Q: What surface does this minibinder cover on its target, a DUF4365 domain-containing protein from Enterobacteriaceae?

Target sequence: NQTMKKYKKNGATGQAGEYYFAYWMVRNFKWPCRLLDIDVGIDAQVEIFEDEISTGDFFAVQIKSTVENDPDMSIDLSDFMYWQQLESQVILVRILMGDNHSEPVMYWKSFSKEYLDEIVMEMGTTGFQSKKVLFSESDKLTSESKDSWKEAILSDTDKRLIRVARSLLKSLK

Starting binder: SEGRRLFRKLQRVNRKIARTVQLINMYLDLREASGDPNSPEINAQIAGNAATLERLLALHDRVKPAHEAAKIRDAERRAARGQ

Backbone model:
């Protein structure tokens, strides 16, 4: 007998959150969003556009959805370690899906590599395998968040650009 | 806010820097492909864009610390209001 295929409730909530985030990002920031099929600790890749022109900058998003009304959540050590190893910035998006009569509410955090180093060391010392991440009203994702996302994502890229530019000038003299 | 305005200005400057770097590299590639290291037209383009890049880096060096200071002032204002 063939095994019947199942679509788990948690999978449906997660997939709905991913589609909502992708729609929201395109609609509100005008940044294309590609959802990834590979479950390796990031769910989406987003490209930053300025005035309808690609900047060539991409970043990764991890999306965590829930039907509960509490945005706070535990993140496993393995997730922190994975994000620590990535070259690019990862933004965590937490989505409260709500009921059928209300729009989802989204929260976000970015984790610097320095912070990831500190938290992975702390968890290794204490032995805890997860850490609760708290979200406040100021962490809500709104149309006003766009510049904060750019700042969080682009700081390392901009530092590298400036180094390249100075090196290029030196080589021409 | 002042911090957000200066961040946007810094981003515009950085994009111009990126474009100017790209142009210089394009002309360096054209010079190599031409086989003429003394082409006056190509060398003029490299020199002009190098001068532009130098001015943009100086602007970056002025705007970046102004942006950082404005972020601090904005944070102090928020803390004072949130009391």
């Amino acid at each position: 007998n063939q095994t019947m295929k199942k679509y788990k409730k948690n999978g449906a909530t997660g997939q709905a959150g991913e589609y909502y985030f992708a729609y929201w990002m395109v609609r509100n920031f005008k940044w294309p969003c590609r959802l990834l099929d590979i479950d390796v600790g990031i769910d989406a890749q987003v490209e930053i556009f300025e005035d309808e022109i690609s900047t060539g900058d991409f970043f990764a998003v991890q999306i965590k959805s829930t039907v509960e009304n509490d945005p706070d959540m535990s993140i496993d050590l393995s997730d922190f370690m994975y994000w620590q190893q990535l070259e690019s910035q990862v933004i965590l998006v937490r989505i409260l899906m709500g009921d059928n009569h209300s729009e989802p509410v989204m929260y976000w955090k970015s984790f610097s590599k320095e912070y990831l180093d500190e938290i992975v060391m702390e968890m290794g010392t204490t032995g805890f395998q997860s850490k609760k991440v708290l979200f406040s009203e100021s962490d809500k994702l709104t149309s006003e968040s766009k510049d904060s996302w750019k700042e969080a994502i682009l700081s390392d890229t901009d530092k590298r650009l400036i180094r390249v530019a100075r090196s290029l000038l030196k080589s021409l003299k | 806010s002042e911090g957000r305005r200066l961040f946007r200005k810094l981003q515009r400057v950085n994009r111009k820097i990126a474009r100017t770097v790209q142009l210089i590299n394009m002309y360096l590639d054209l010079r190599e492909a031409s086989g003429d290291p003394n082409s006056p037209e190509i060398n003029a383009q490299i020199a002009g864009n190098a001068a532009t890049l130098e001015r943009l880096l100086a602007l970056h060096d002025r705007v970046k610390p102004a942006h950082e200071a404005a972020k601090i002032r904005d944070a102090e204002r928020r803390a004072a209001r949130g009391q």

A: Its two helices cover a hydrophobic strip on a target helix, from Leu161 to Leu172, and charged residues nearby. All structures and binding effects here, however plausible, are computed rather than measured. Mutations are always in the binder, and residues numbered above 100 are the target's.

Q: How does a candidate fare with phenylalanine in place of Val21 and tyrosine in place of Lys71?

A: It comes out behind the starting baseline in the prediction. Phe21 adds Val164 to valine's contacts with Ala165 and Leu168, but neutral Tyr71 gives up the salt bridge to Glu151.

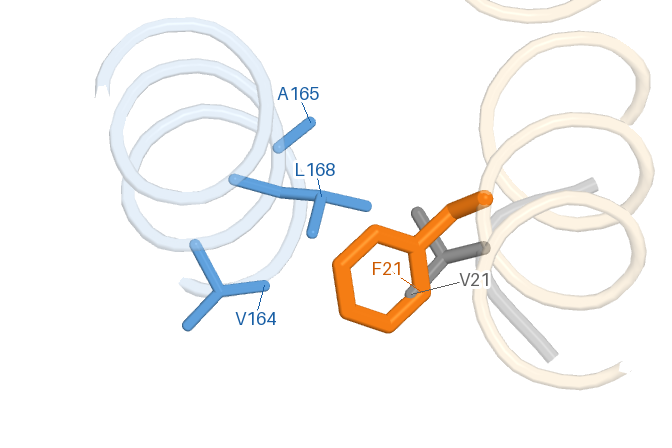
Phenylalanine (orange) in place of Val21 (gray), with target Val164, Ala165 and Leu168 (blue). These views use one predicted model apiece and draw its polar contacts as dashes; some don't hold up in repeat predictions, and the text doesn't count them.

Q: What about tyrosine in place of Ala18 and threonine in place of Asn25?

A: The pair is predicted to be tolerated, without gain, so the baseline stays. Tyr18 meets Leu161 as alanine does, and position 25 still only grazes Leu168.

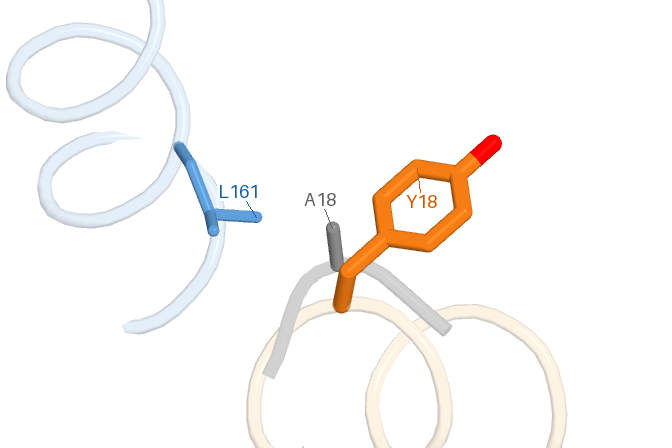
Tyrosine in place of Ala18, beside target Leu161.

Q: And leucine in place of Ile24, with phenylalanine in place of Leu53?

A: This is predicted to impair binding. Leu24 keeps the same partners, and Phe53 adds Leu168 to Ala165 and Leu169. However, distant salt bridges to Glu144 and Asp147 disappear, perhaps because extra bulk nudges the binder.

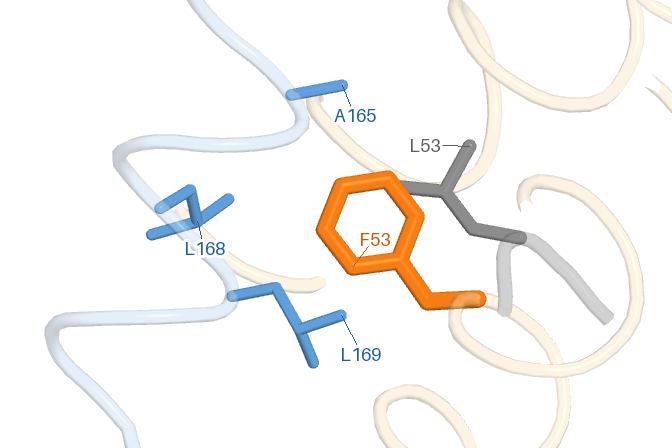
Phenylalanine in place of Leu53, with target Ala165, Leu168 and Leu169.

Q: Asparagine in place of Leu28 and histidine in place of Leu53?

A: They are predicted to be damaging. Position 28 loses Leu172, position 53 loses Ala165 and Leu169, and the binder sits differently. Polar side chains probably suit this greasy patch poorly.

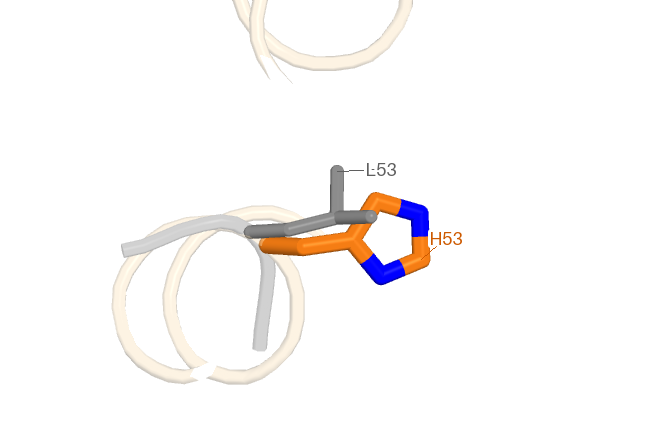
Histidine in place of Leu53, with the old binder laid onto the new pose.

Q: What of arginine in place of Gln11 and phenylalanine in place of Leu28?

A: This candidate comes out ahead in the prediction and becomes the baseline. Where glutamine hydrogen-bonds to Asp158, the longer, positive Arg11 forms salt bridges with target Glu50 and Asp158 and rests against Leu154. Phe28 reaches Leu168 as well as Leu172. Either mutation could be responsible.

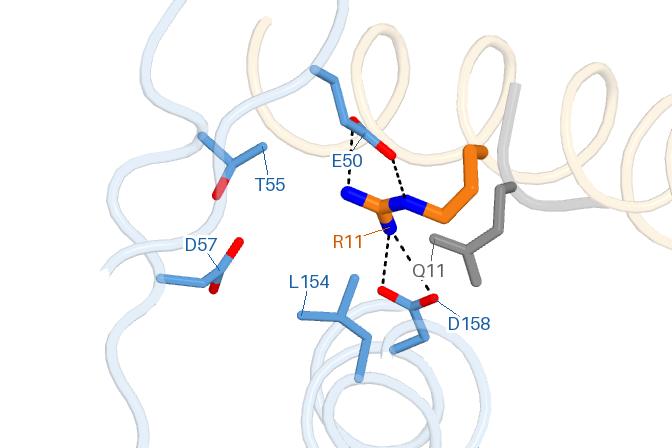
Arginine in place of Gln11, with target Glu50, Thr55, Asp57, Leu154 and Asp158.

Q: Tryptophan in place of Asn25 and methionine in place of His60?

A: The prediction puts them behind. Trp25 gains Val164 and Met60 retains Ile162, but binder Arg4 and Arg8 lose salt bridges to Glu144 and Asp147, which Arg8's new pairing with target Asp51 may not offset.

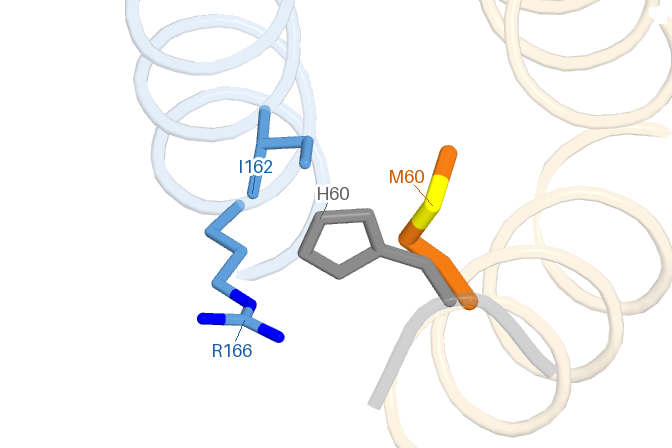
Methionine in place of His60, near target Ile162 and Arg166.

Q: How about histidine in place of Asn14 and tyrosine in place of His60?

A: Binding is predicted to be impaired. Both rings add packing around Asp158, yet that carboxylate loses its hydrogen bond from Asn14 and its salt bridge with Arg11. It may need polar partners more than cover.

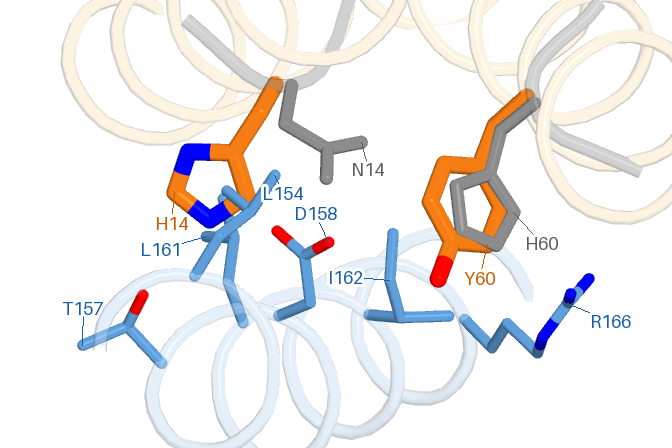
Histidine in place of Asn14 and tyrosine in place of His60, around target Leu154, Asp158, Leu161 and Ile162.

Q: Phenylalanine in place of Ile17 and leucine in place of Ala18?

A: These are predicted to be severely damaging. Both original residues touch Leu161, so larger ones might crowd it, but the candidate cannot be placed reliably enough to tell.

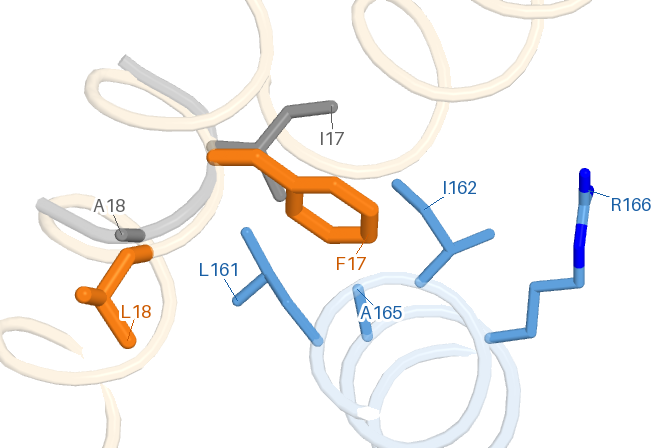
Phenylalanine in place of Ile17 and leucine in place of Ala18, overlaid on the earlier pose near target Leu161 and Ile162.

Q: And glutamine in place of Arg4, with glutamate in place of Ile17?

A: Together they are predicted to improve binding greatly, giving a new baseline. The binder shifts: position 4 trades its Glu144 salt bridge for contact with target loop residues Glu50 and Asp51, while Glu17 only brushes Leu161, where isoleucine packs. Binder Phe7 moves from Asp147 and Glu151 to target Glu50, Thr55 and Leu154. The gain may come from this new seating.

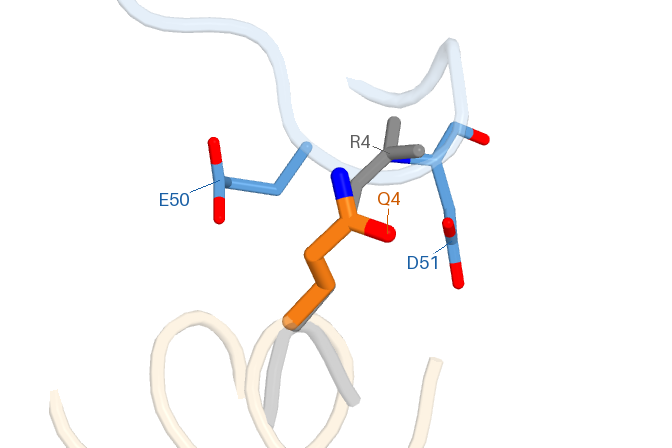
Glutamine in place of Arg4, near target Glu50 and Asp51, with the old binder laid onto the new pose.

Q: Tyrosine in place of Phe28 and methionine in place of Leu53?

A: That candidate falls far behind in the prediction, with no dependable placement. The original pair covers Ala165, Leu168, Leu169 and Leu172, where a hydroxyl or a more flexible chain may fit badly.

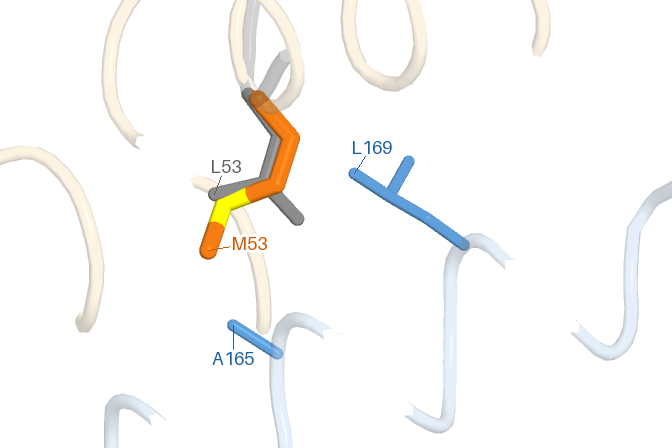
Methionine in place of Leu53, overlaid on the earlier pose near target Ala165 and Leu169.

Q: What happens with phenylalanine in place of Leu10 and tryptophan in place of Val21?

A: They are predicted to impair binding sharply, leaving the pose uncertain. Leu10 lies against Leu154, and Val21 against Ala165 and Leu168, possibly too snugly to admit large rings.

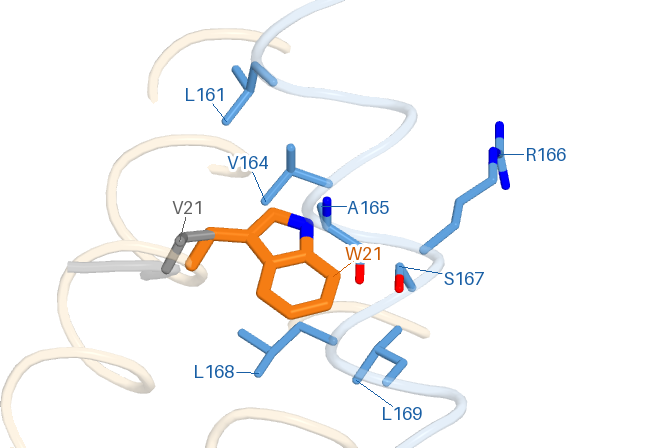
Tryptophan in place of Val21, overlaid on the earlier pose near target Val164, Ala165 and Leu168.

Q: Histidine in place of Arg15 and arginine in place of Lys64?

A: This pair comes out far behind in the prediction. His15 keeps the hydrogen bond to target Thr55's backbone and adds one to target Asp57, but Arg64 loses lysine's salt bridge to Asp158. That loss, or reduced positive charge beside an acidic surface, could explain it.

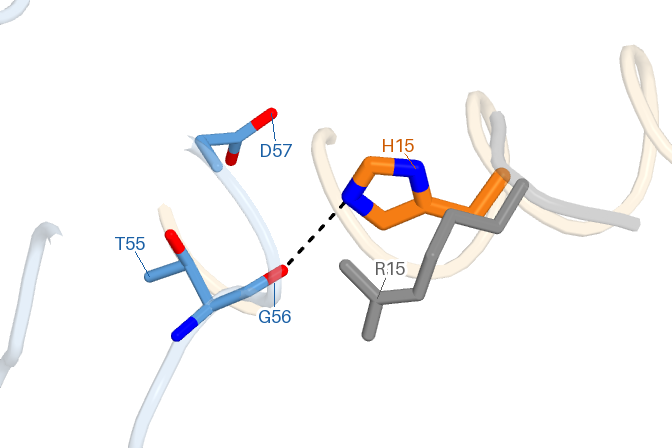
Histidine in place of Arg15, with target Thr55, Gly56 and Asp57.

Q: Tryptophan in place of Arg8 and isoleucine in place of Arg11?

A: The change is predicted to be highly damaging, and no trustworthy pose emerges. In the baseline, Arg8 pairs with target Asp51, while Arg11 pairs with target Asp57 and hydrogen-bonds to Thr157. Uncharged replacements cannot supply those salt bridges.

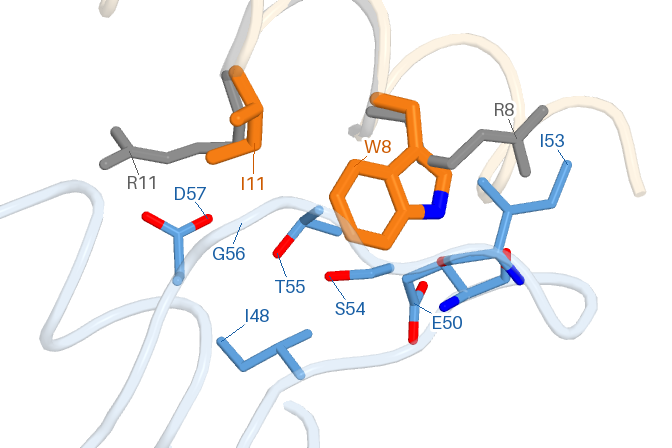
Tryptophan in place of Arg8 and isoleucine in place of Arg11, overlaid on the earlier pose near target Glu50, Ile53, Thr55 and Asp57.

Q: What about leucine in place of Phe28 and arginine in place of Glu54?

A: They are predicted to be advantageous, and both join the baseline. Leu28 keeps Leu172 but drops Leu168; Arg54 keeps Leu169 but loses the salt bridge to Lys173. These contacts do not explain the gain.

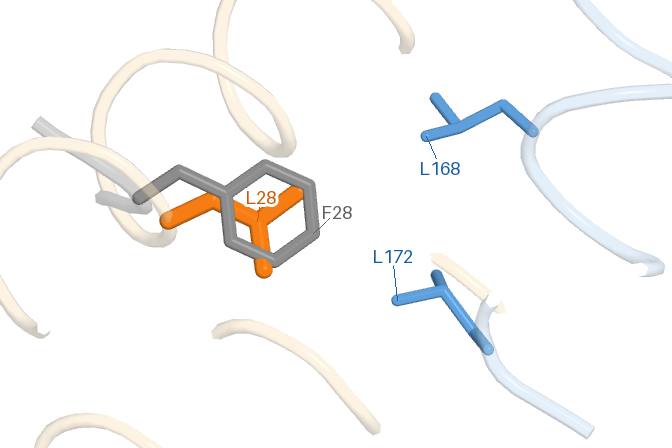
Leucine in place of Phe28, with target Leu168 and Leu172.

Q: Arginine in place of Gln4 and glutamate in place of Arg54?

A: These reversions land far behind in the prediction, without a reliable pose. Gln4 touches target Glu50 and Asp51, and Arg54 touches Leu169. Both restored residues appear in earlier baselines, so their effect probably depends on the surrounding sequence.

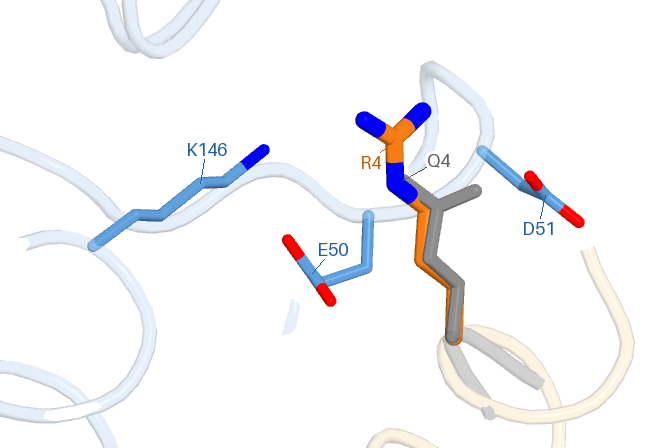
Arginine in place of Gln4, overlaid on the earlier pose near target Glu50, Asp51 and Lys146.

Q: And isoleucine in place of Phe7, with tyrosine in place of Asp61?

A: Binding is predicted to be greatly impaired. The new contacts are uncertain, but the mutations remove a ring lying against target Thr55, Lys150 and Leu154, and the charge that pairs with Arg166.

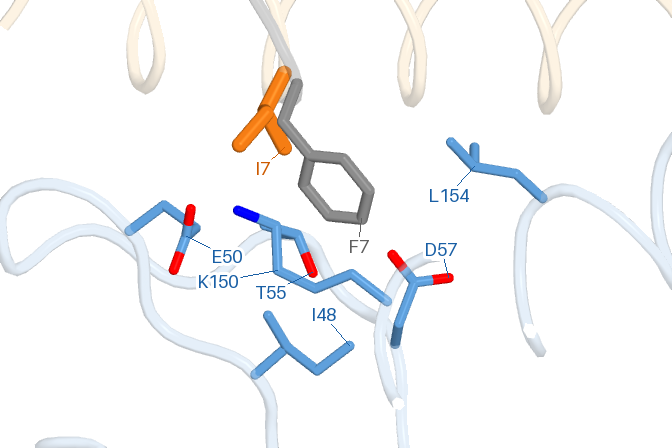
Isoleucine in place of Phe7, overlaid on the earlier pose near target Thr55, Lys150 and Leu154.

Q: Phenylalanine in place of Gln4 and lysine in place of Arg11?

A: This is predicted to be very damaging, with the binder's position unresolved. Phenylalanine may suit glutamine's acidic neighbors poorly, and lysine, though positive, may not span target Asp57 and Thr157 as arginine does.

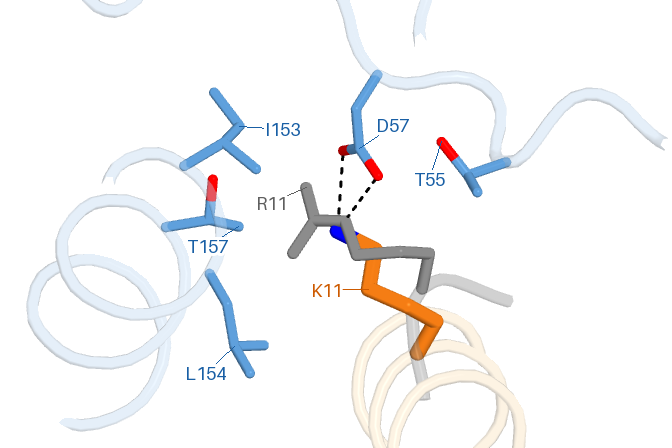
Lysine in place of Arg11, with target Thr55, Asp57, Ile153, Leu154 and Thr157.

Q: Histidine in place of Asn14 and phenylalanine in place of Leu57?

A: The candidate comes out far behind in the prediction. His14 keeps Thr157 and adds Leu161, while Phe57 exchanges Ile162 for Leu169. Binder Leu53 loses Ala165, suggesting crowding, and Arg5 loses its salt bridge to target Asp51.

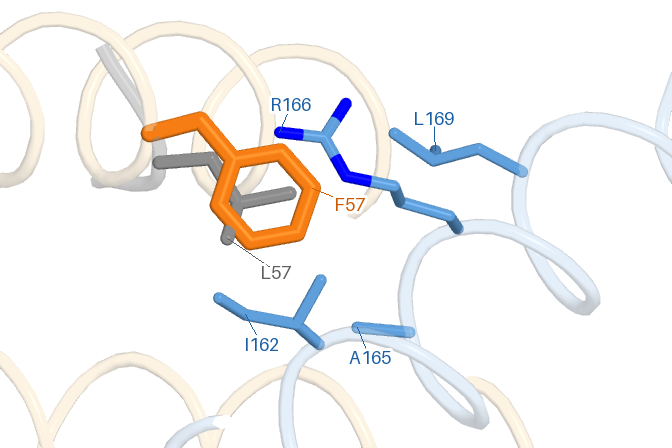
Phenylalanine in place of Leu57, with target Ile162, Ala165, Arg166 and Leu169.

Q: Which design is best overall?

A: The one carrying Gln4, Arg11, Glu17 and Arg54, with Leu28 restored. It comes out far ahead of the start in the prediction, with a confidently modelled interface.

Its sequence: SEGQRLFRKLRRVNRKEARTVQLINMYLDLREASGDPNSPEINAQIAGNAATLRRLLALHDRVKPAHEAAKIRDAERRAARGQ

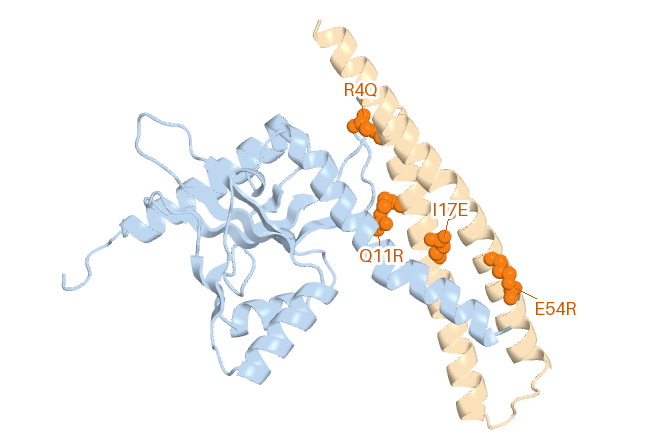
The final complex, with the target pale blue, the binder pale orange and side chains changed from the start as orange spheres.

Q: What does this target want from a binder?

A: The predictions favor modest aliphatic side chains along the hydrophobic strip, at binder Val21, Ile24, Leu28, Leu53 and Leu57. Around the target's acidic loop, they favor neutral, polar Gln4, aromatic Phe7 and arginines at 8, 11 and 15. Binder Asp61 and Lys64 supply opposite charges for Arg166 and Asp158. Glu17 and Arg54 accompany gains, though their roles are unclear.

The predictions disfavor rings at 21, 53 and 57, polar residues at 28 and 53, and disturbing the salt bridges at 11 and 64, even by exchanging lysine and arginine. Because the mutations come in pairs, each single-position preference remains an inference.